The target was a DUF721 domain-containing protein from Schleiferiaceae.

Target sequence: MKRKNELSLGEVLQLLKKKYGWGDKMMEVAAKNAWYRILGPVAQNHTINISYERQTLTIHLNSSVLREELWMYKEKLIKAINEEIGQEEIVVKNIVLL

Starting nanobody, numbered sequentially along the chain: QVQLQESGGGLVQAGGSLRLSCAASGISISFYNLAWYRQTPGKQRERIAIIDIDGNADYVDSVKGRFTISRDDAKNTMYLQMNSLIPEDTAVYYCNLESVFPGFPEEFWGRGTQVTVSS

Predicted structure:
Amino acid sequence: MKRKNELSLGEVLQLLKKKYGWGDKMMEVAAKNAWYRILGPVAQNHTINISYERQTLTIHLNSSVLREELWMYKEKLIKAINEEIGQEEIVVKNIVLL
Amino acid sequence: QVQLQESGGGLVQAGGSLRLSCAASGISISFYNLAWYRQTPGKQRERIAIIDIDGNADYVDSVKGRFTISRDDAKNTMYLQMNSLIPEDTAVYYCNLESVFPGFPEEFWGRGTQVTVSS
Repeated sequence: MKRKNELSLGEVLQLLKKKYGWGDKMMEVAAKNAWYRILGPVAQNHTINISYERQTLTIHLNSSVLREELWMYKEKLIKAINEEIGQEEIVVKNIVLL
Repeated sequence: QVQLQESGGGLVQAGGSLRLSCAASGISISFYNLAWYRQTPGKQRERIAIIDIDGNADYVDSVKGRFTISRDDAKNTMYLQMNSLIPEDTAVYYCNLESVFPGFPEEFWGRGTQVTVSS
């Protein structure tokens, strides 16, 4: 039985999540990592920057050809990113390619 | 780093079955066409089965009806089910990933796994 004021590791992690808005930051990191895992060298070589806000992943690309080719796969890309993240809830609802 | 790891090869008697697996790490297979190749000594490596990102598969005549390629994108793995094996199927089997992006062709290969079919 736990003593009063003693926290388990799980309880500490929940307090940190509450204090720092863990969902957005953790989801941002997961979405960015999934982008690079999904597209590999293509993402490594052509991503200028990438940001995440309100379930939207915004990717600035250095190639208009890549932007056009990815546009054709936008829905499959969203699906693949969420599958790579593996969370029960959808992390990425939309992708913006700039 | 991208790595493809084949498993499931080995020695089997004629008429038997094997299931090859190719697990990818460092990259998702979602935007790759997947293929199995095989090579016997003294011959060029030949593509024997391919499956696209929509799940459409195609085979060379020598394996049609006996071999089935499949993909499980959620597990980041592809498979080759080999039934009714004959000694002529003896070869090193390689998995292959080929990018679906025409402007950005990329290809990855596994190290290969030996399949030996004895009489």

All structures here were computed rather than measured, so every effect on binding is a prediction.

The first variant had tyrosine in place of the binder's Phe31, a CDR1 residue that lay against Ile38, Leu39, Tyr73, Lys76 and Leu77 of the target. Predicted binding was greatly reduced, and the starting design remained the reference. No reliable binding pose emerged. Tyrosine adds only a hydroxyl, which this largely nonpolar patch probably could not accommodate.

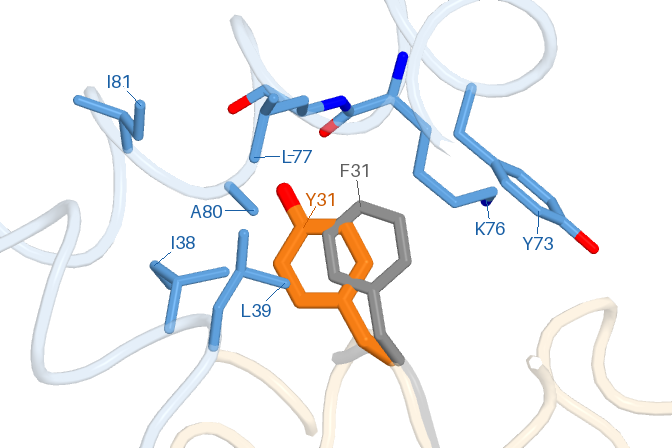
Tyrosine in place of Phe31, overlaid on the earlier pose near target Ile38, Leu39, Tyr73 and Leu77, with the old side chain gray, the new one orange and the target blue. Here and below, any dashes link polar atoms that lie close in one sampled model; the text counts only contacts that most of the models share.

Next came valine in place of Ser28 in CDR1, with asparagine in place of Gly103 and histidine in place of Phe104 in CDR3. On the target, Ser28 had touched Ile38 and made a backbone hydrogen bond to Arg37, Gly103's backbone had bonded to Glu69, and Phe104 had covered His46, Val65, Leu66 and Glu69. The variant scored below the reference. Val28 and Asn103 made packing contacts but lost those hydrogen bonds, and His104 only grazed the target. Any of these losses could have contributed.

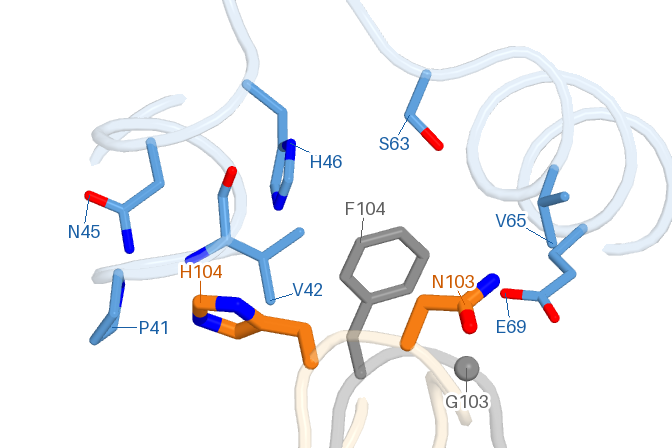
Histidine at 104 and asparagine at 103, near target Val42, His46, Val65 and Glu69.

Another variant combined aspartate in place of Ser28, glutamine in place of Phe104 and tyrosine in place of Glu106, which had rested on the target's Pro41. The set was predicted to be harmful. Gln104 and Tyr106 both hydrogen-bonded to target His46, and Tyr106 also to Asn45, but Asp28 lost the Arg37 bond and Gln104 left Val65 and Glu69. New polar contacts apparently did not repay what was lost.

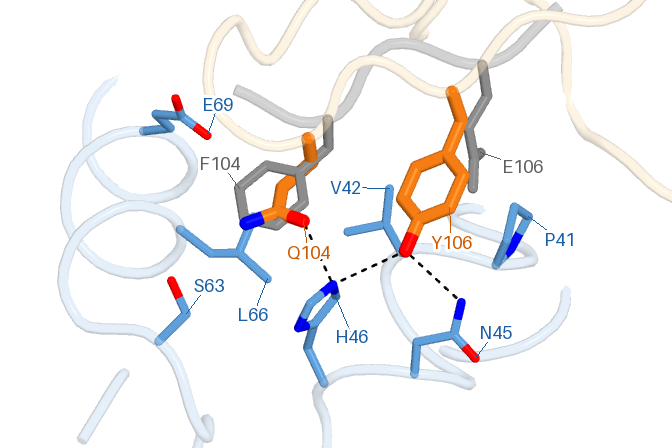
Glutamine at 104 and tyrosine at 106, beside target Pro41, Asn45, His46 and Leu66.

Arginine was then put in place of both Ser30, which only brushed the target's Ala80, and Gly103, with its backbone bond to Glu69. Predicted binding was improved, and this variant became the reference. Arg30 formed salt bridges with target Glu83 and Glu84, while Arg103 kept the backbone bond and lay along Val65 and Glu69. The binder's Asp54 also paired with target Lys76. Long, positive side chains plausibly suited these acidic stretches of helix, though the two mutations shared the credit.

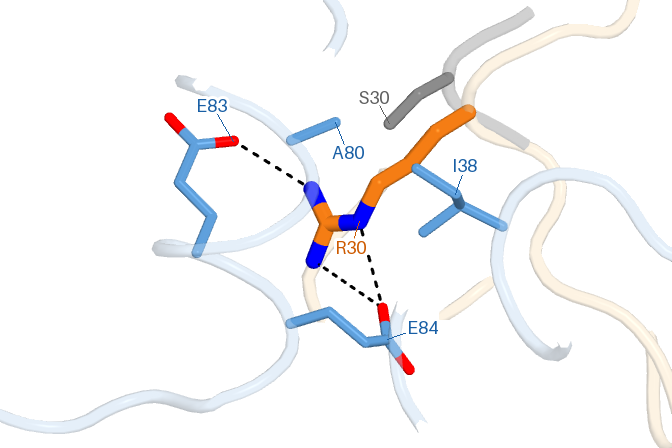
Arginine in place of Ser30, with target Ala80, Glu83 and Glu84.

The following variant carried tyrosine in place of Ile53 in CDR2 and isoleucine in place of both Val100 and Phe104. Ile53 and Val100 had both met the target's Tyr73, and Ile53 also Lys76. The result was a predicted loss. Those contacts survived, but Ile104 reached only Val65 and Leu66, the binder's Phe31 and Phe101 each lost a partner, and the Asp54 salt bridge disappeared. Extra bulk near Tyr73 may have displaced neighbors, or isoleucine may have been too small at 104.

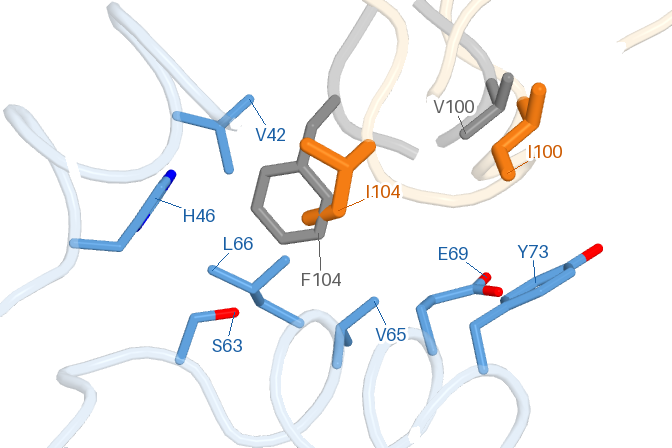
Isoleucine at 100 and 104, with target Val65, Leu66 and Tyr73.

Histidine in place of Phe31, in its nonpolar patch, was paired with tryptophan in place of Phe108, which had leaned on target Pro41. This variant ranked far worse and could not be placed with confidence. A polar ring at 31 was a likely cause, given the tyrosine result, although the larger ring at 108 could also have interfered.

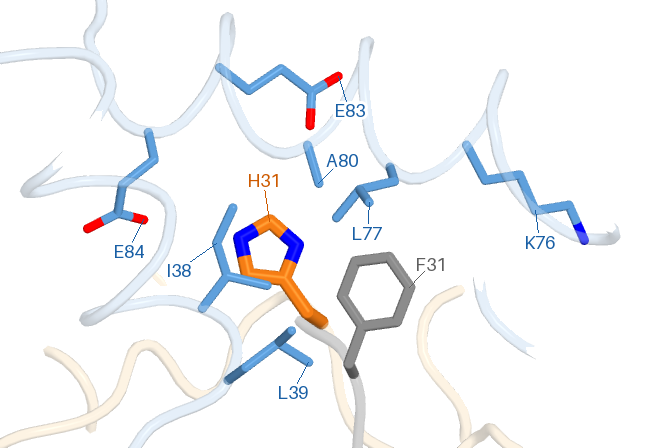
Histidine in place of Phe31, near target Ile38, Leu39, Lys76 and Leu77.

Phenylalanine in place of Asp54, the partner of target Lys76, came with histidine in place of Phe101, which had nestled among target Leu39, Glu69, Leu70 and Tyr73. A large predicted loss followed, with no dependable model of the complex. The pair removed a negative charge and put a polar ring against two leucines, and either could have been costly.

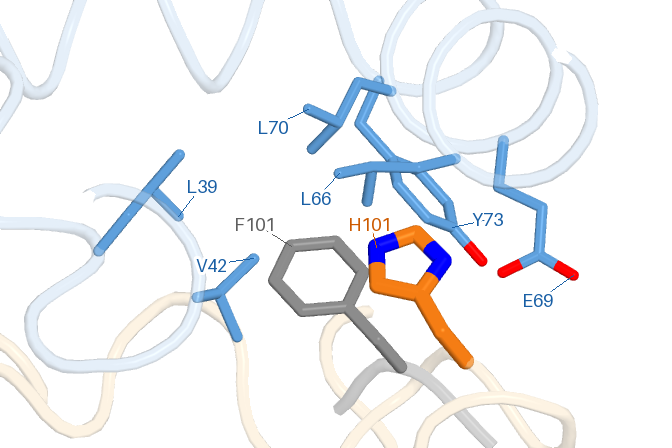
Histidine in place of Phe101, near target Leu39, Glu69, Leu70 and Tyr73.

A single mutation put glutamate in place of the binder's Tyr32, which made only glancing contact with target Leu39 and Pro41. Predicted binding was essentially unchanged, and the mutation was not kept. Glu32 merely skimmed the target's Ile38, suggesting a position too peripheral to matter much.

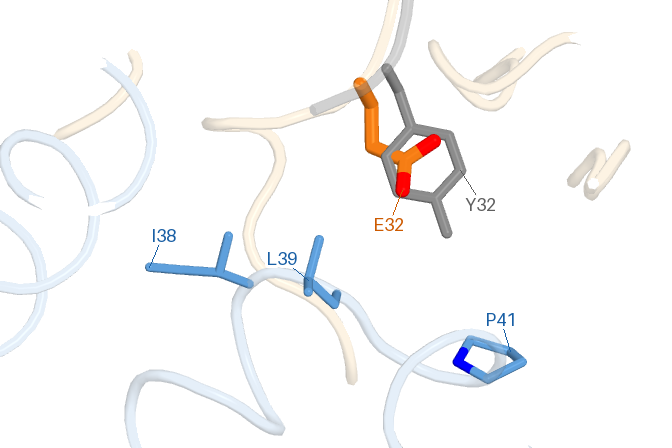
Glutamate in place of Tyr32, with target Ile38, Leu39 and Pro41.

Phenylalanine in place of Val100, beside target Tyr73, was tried with tyrosine in place of Phe104, over Val65 and Leu66. The variant scored below the reference. Tyr104 hydrogen-bonded to target Ser63 and the Leu66 backbone but left Val65 and Glu69. Phe100 touched Tyr73, whereas the binder's Phe31, Ile53 and Phe101 all lost it, as though one large ring had crowded out its neighbors.

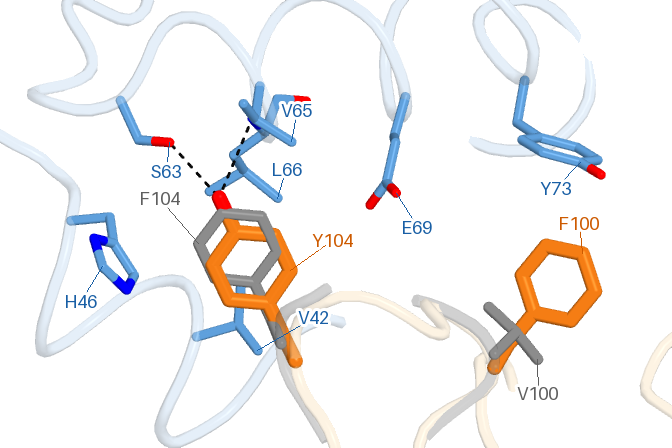
Tyrosine at 104 and phenylalanine at 100, with target Ser63, Leu66 and Tyr73.

Isoleucine in place of Arg30, phenylalanine in place of Tyr32 and valine in place of Ile53 altered the partner of target Glu83 and Glu84, a peripheral ring, and a contact with Tyr73 and Lys76. Predicted binding fell sharply. Ile30 turned to target Ile38, Phe32 made no stable contact and Val53 scarcely reached Lys76. The Asp54 salt bridge and the CDR3 contacts with Pro41 also vanished, suggesting a broad loosening of the interface.

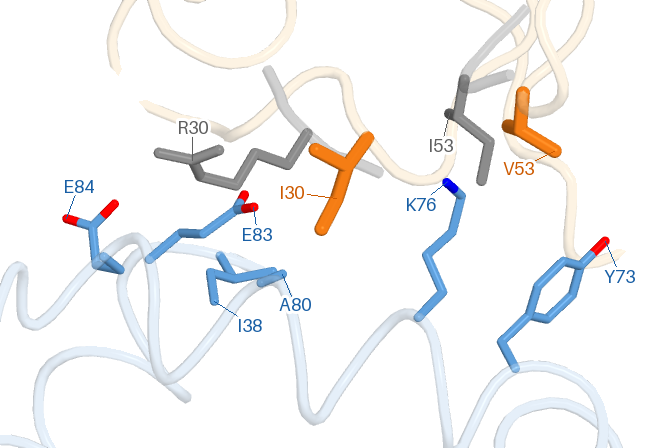
Isoleucine at 30 and valine at 53, with target Ile38, Lys76, Glu83 and Glu84.

Tryptophan in place of Phe104 was tested alone, at the site formed by target His46, Val65, Leu66 and Glu69. It was predicted to be harmful. The indole kept most of that packing, added Val42 and hydrogen-bonded to His46, but the binder's Arg103 lost its backbone bond to Glu69. The larger ring may have shifted the loop.

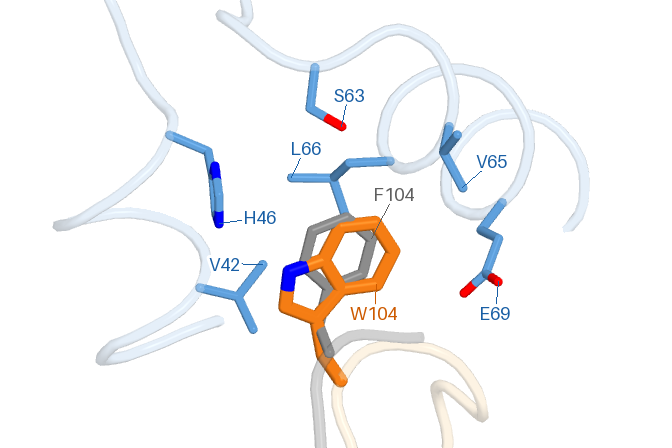
Tryptophan in place of Phe104, among target Val42, His46, Val65, Leu66 and Glu69.

Serine in place of Arg30, which had bridged to the target's glutamates, was combined with methionine in place of Phe31, in the patch around Leu77. The pair was predicted to be harmless, and the reference stayed as it was. Ser30 made no salt bridges, while Met31 kept all of phenylalanine's partners except Leu39. Either both changes mattered little, or a flexible, nonpolar methionine offset the loss of arginine.

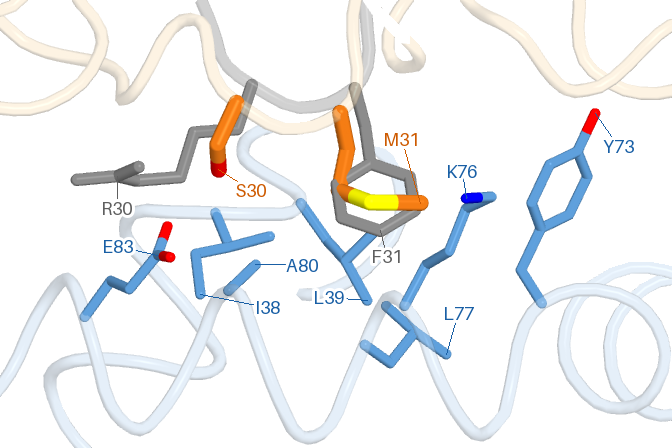
Methionine at 31 and serine at 30, with target Ile38, Tyr73, Leu77 and Glu83.

Proline was then introduced in place of Val100, a CDR3 residue resting on target Tyr73. This gave a predicted gain and became the new reference. Pro100 itself hardly touched Tyr73, although in CDR1 Ser28 gained a hydrogen bond to target Glu84 and Arg30 one to the Glu83 backbone. The local contacts did not explain the gain; proline may have stiffened the loop in a useful shape.

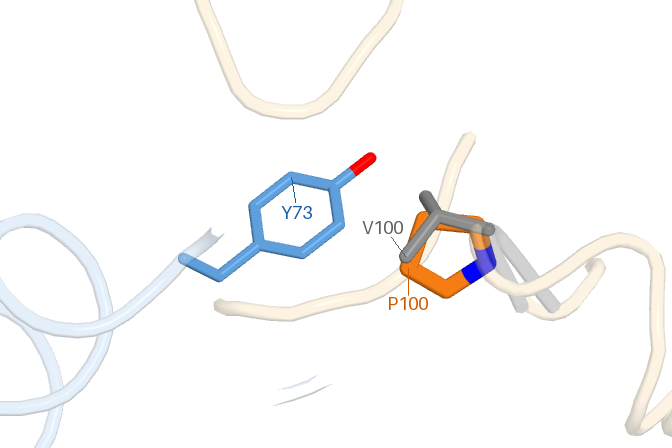
Proline in place of Val100, beside target Tyr73.

Methionine in place of Phe31 returned, now with leucine in place of Ile53 and threonine in place of Ala57. Phe31 had occupied its nonpolar patch, Ile53 had met target Tyr73, and Ala57 had made no lasting contact. The variant scored above the reference and replaced it. Met31 lay against target Ile38, Tyr73, Lys76, Leu77 and Ala80, Leu53 stayed on Tyr73, and Thr57 remained out of contact. The Pro100 backbone gained a hydrogen bond to Tyr73. A better fit around that tyrosine was plausible, but no single mutation could be credited.

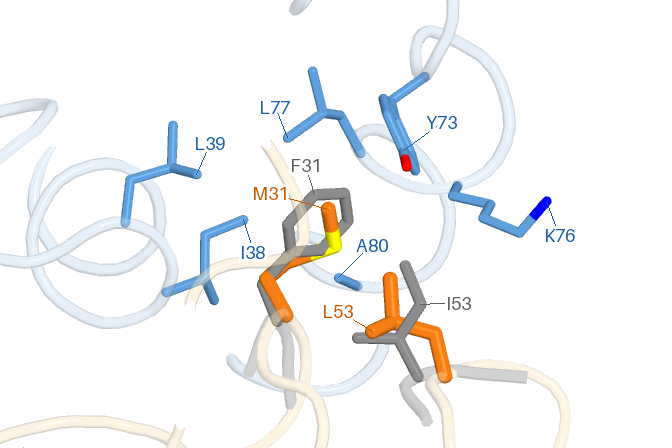
Methionine at 31 and leucine at 53, with target Ile38, Tyr73, Lys76 and Leu77.

Phenylalanine in place of Ile27, glycine in place of Asp54 and tyrosine in place of Phe104 changed the residues facing target Gly40, Lys76 and the Val65 site, respectively. The variant ranked far worse. Phe27 only brushed Arg37, and both Gly54 and Met31 were out of touch with Lys76. Tyr104 again bonded to Ser63 and left Glu69. Weakening all three loops together probably outweighed that one bond.

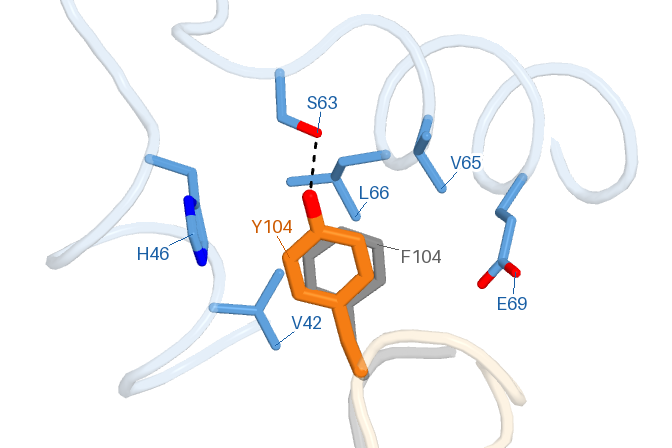
Tyrosine in place of Phe104, with target His46, Ser63, Val65 and Leu66.

Histidine in place of Arg30, threonine in place of Met31 and leucine in place of Phe108 shortened side chains that had reached the target's glutamates, the Leu77 patch and Pro41. Predicted binding was greatly reduced, and no trustworthy pose was found. A small, polar residue at 31 was a reasonable suspect, though it was not tested alone.

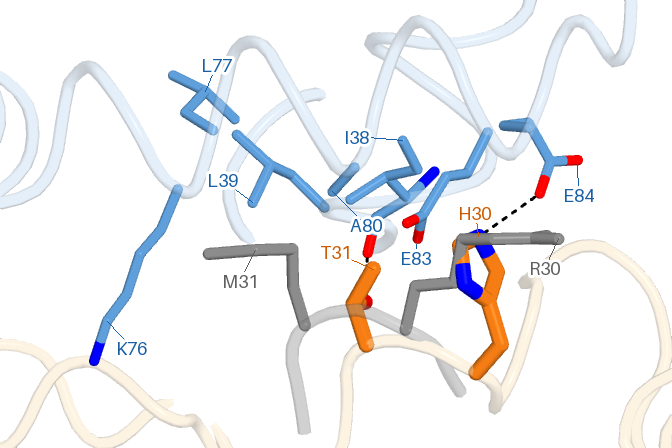
Histidine at 30 and threonine at 31, near target Ile38, Leu77, Glu83 and Glu84.

A further variant had aspartate in place of Ser28, asparagine in place of Phe101 and lysine in place of Arg103. Ser28 had bonded to target Arg37 and Glu84, Phe101 had lain against Leu39 and Leu70, and Arg103 by now formed salt bridges with Glu68 and Glu69. The predicted loss was large, and the pose was uncertain. Asparagine probably filled the hydrophobic site poorly, and Asp28 may have been repelled by Glu84.

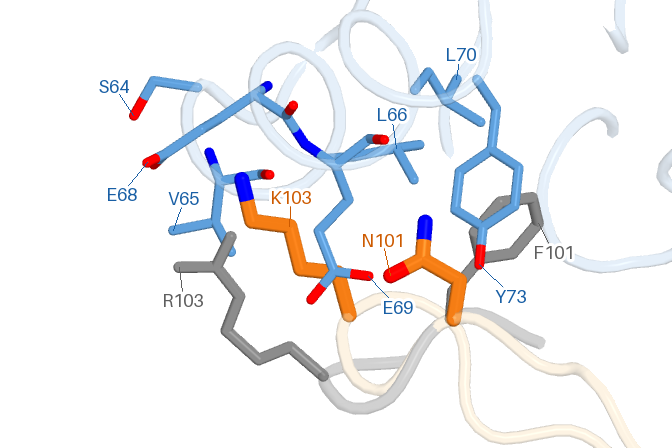
Asparagine at 101 and lysine at 103, overlaid on the earlier pose near target Glu68, Glu69, Leu70 and Tyr73.

The best design overall carried Arg30, Met31, Leu53, Thr57, Pro100 and Arg103. It ranked far better than the start and had a confidently predicted interface.

Final sequence: QVQLQESGGGLVQAGGSLRLSCAASGISIRMYNLAWYRQTPGKQRERIAIIDLDGNTDYVDSVKGRFTISRDDAKNTMYLQMNSLIPEDTAVYYCNLESPFPRFPEEFWGRGTQVTVSS

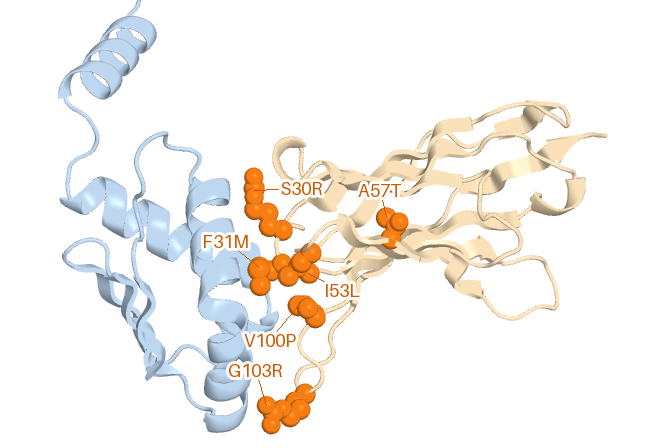
The final complex, with the target pale blue, the binder pale orange and side chains that differ from the start as orange spheres.

The predictions favored a nonpolar core flanked by complementary charges. The core needed methionine or phenylalanine at binder position 31, against target Ile38, Tyr73 and Leu77, and did best with phenylalanine at both 101, against Leu39 and Leu70, and 104, over Val65 and Leu66. Around target Tyr73, the preferred residues were proline at 100 and leucine or isoleucine at 53. At the edges, the best design set Arg30 against target Glu83 and Glu84, Arg103 against Glu68 and Glu69, and Asp54 against Lys76, while retaining Ser28's backbone bond to Arg37.

The predictions argued against polar side chains at 31 or 101, bulkier residues crowding Tyr73, and exchanging Phe104 for extra hydrogen bonds. Much of this evidence came from combined mutations, with the clearest single-mutation support for proline at 100 and against tyrosine at 31 and tryptophan at 104.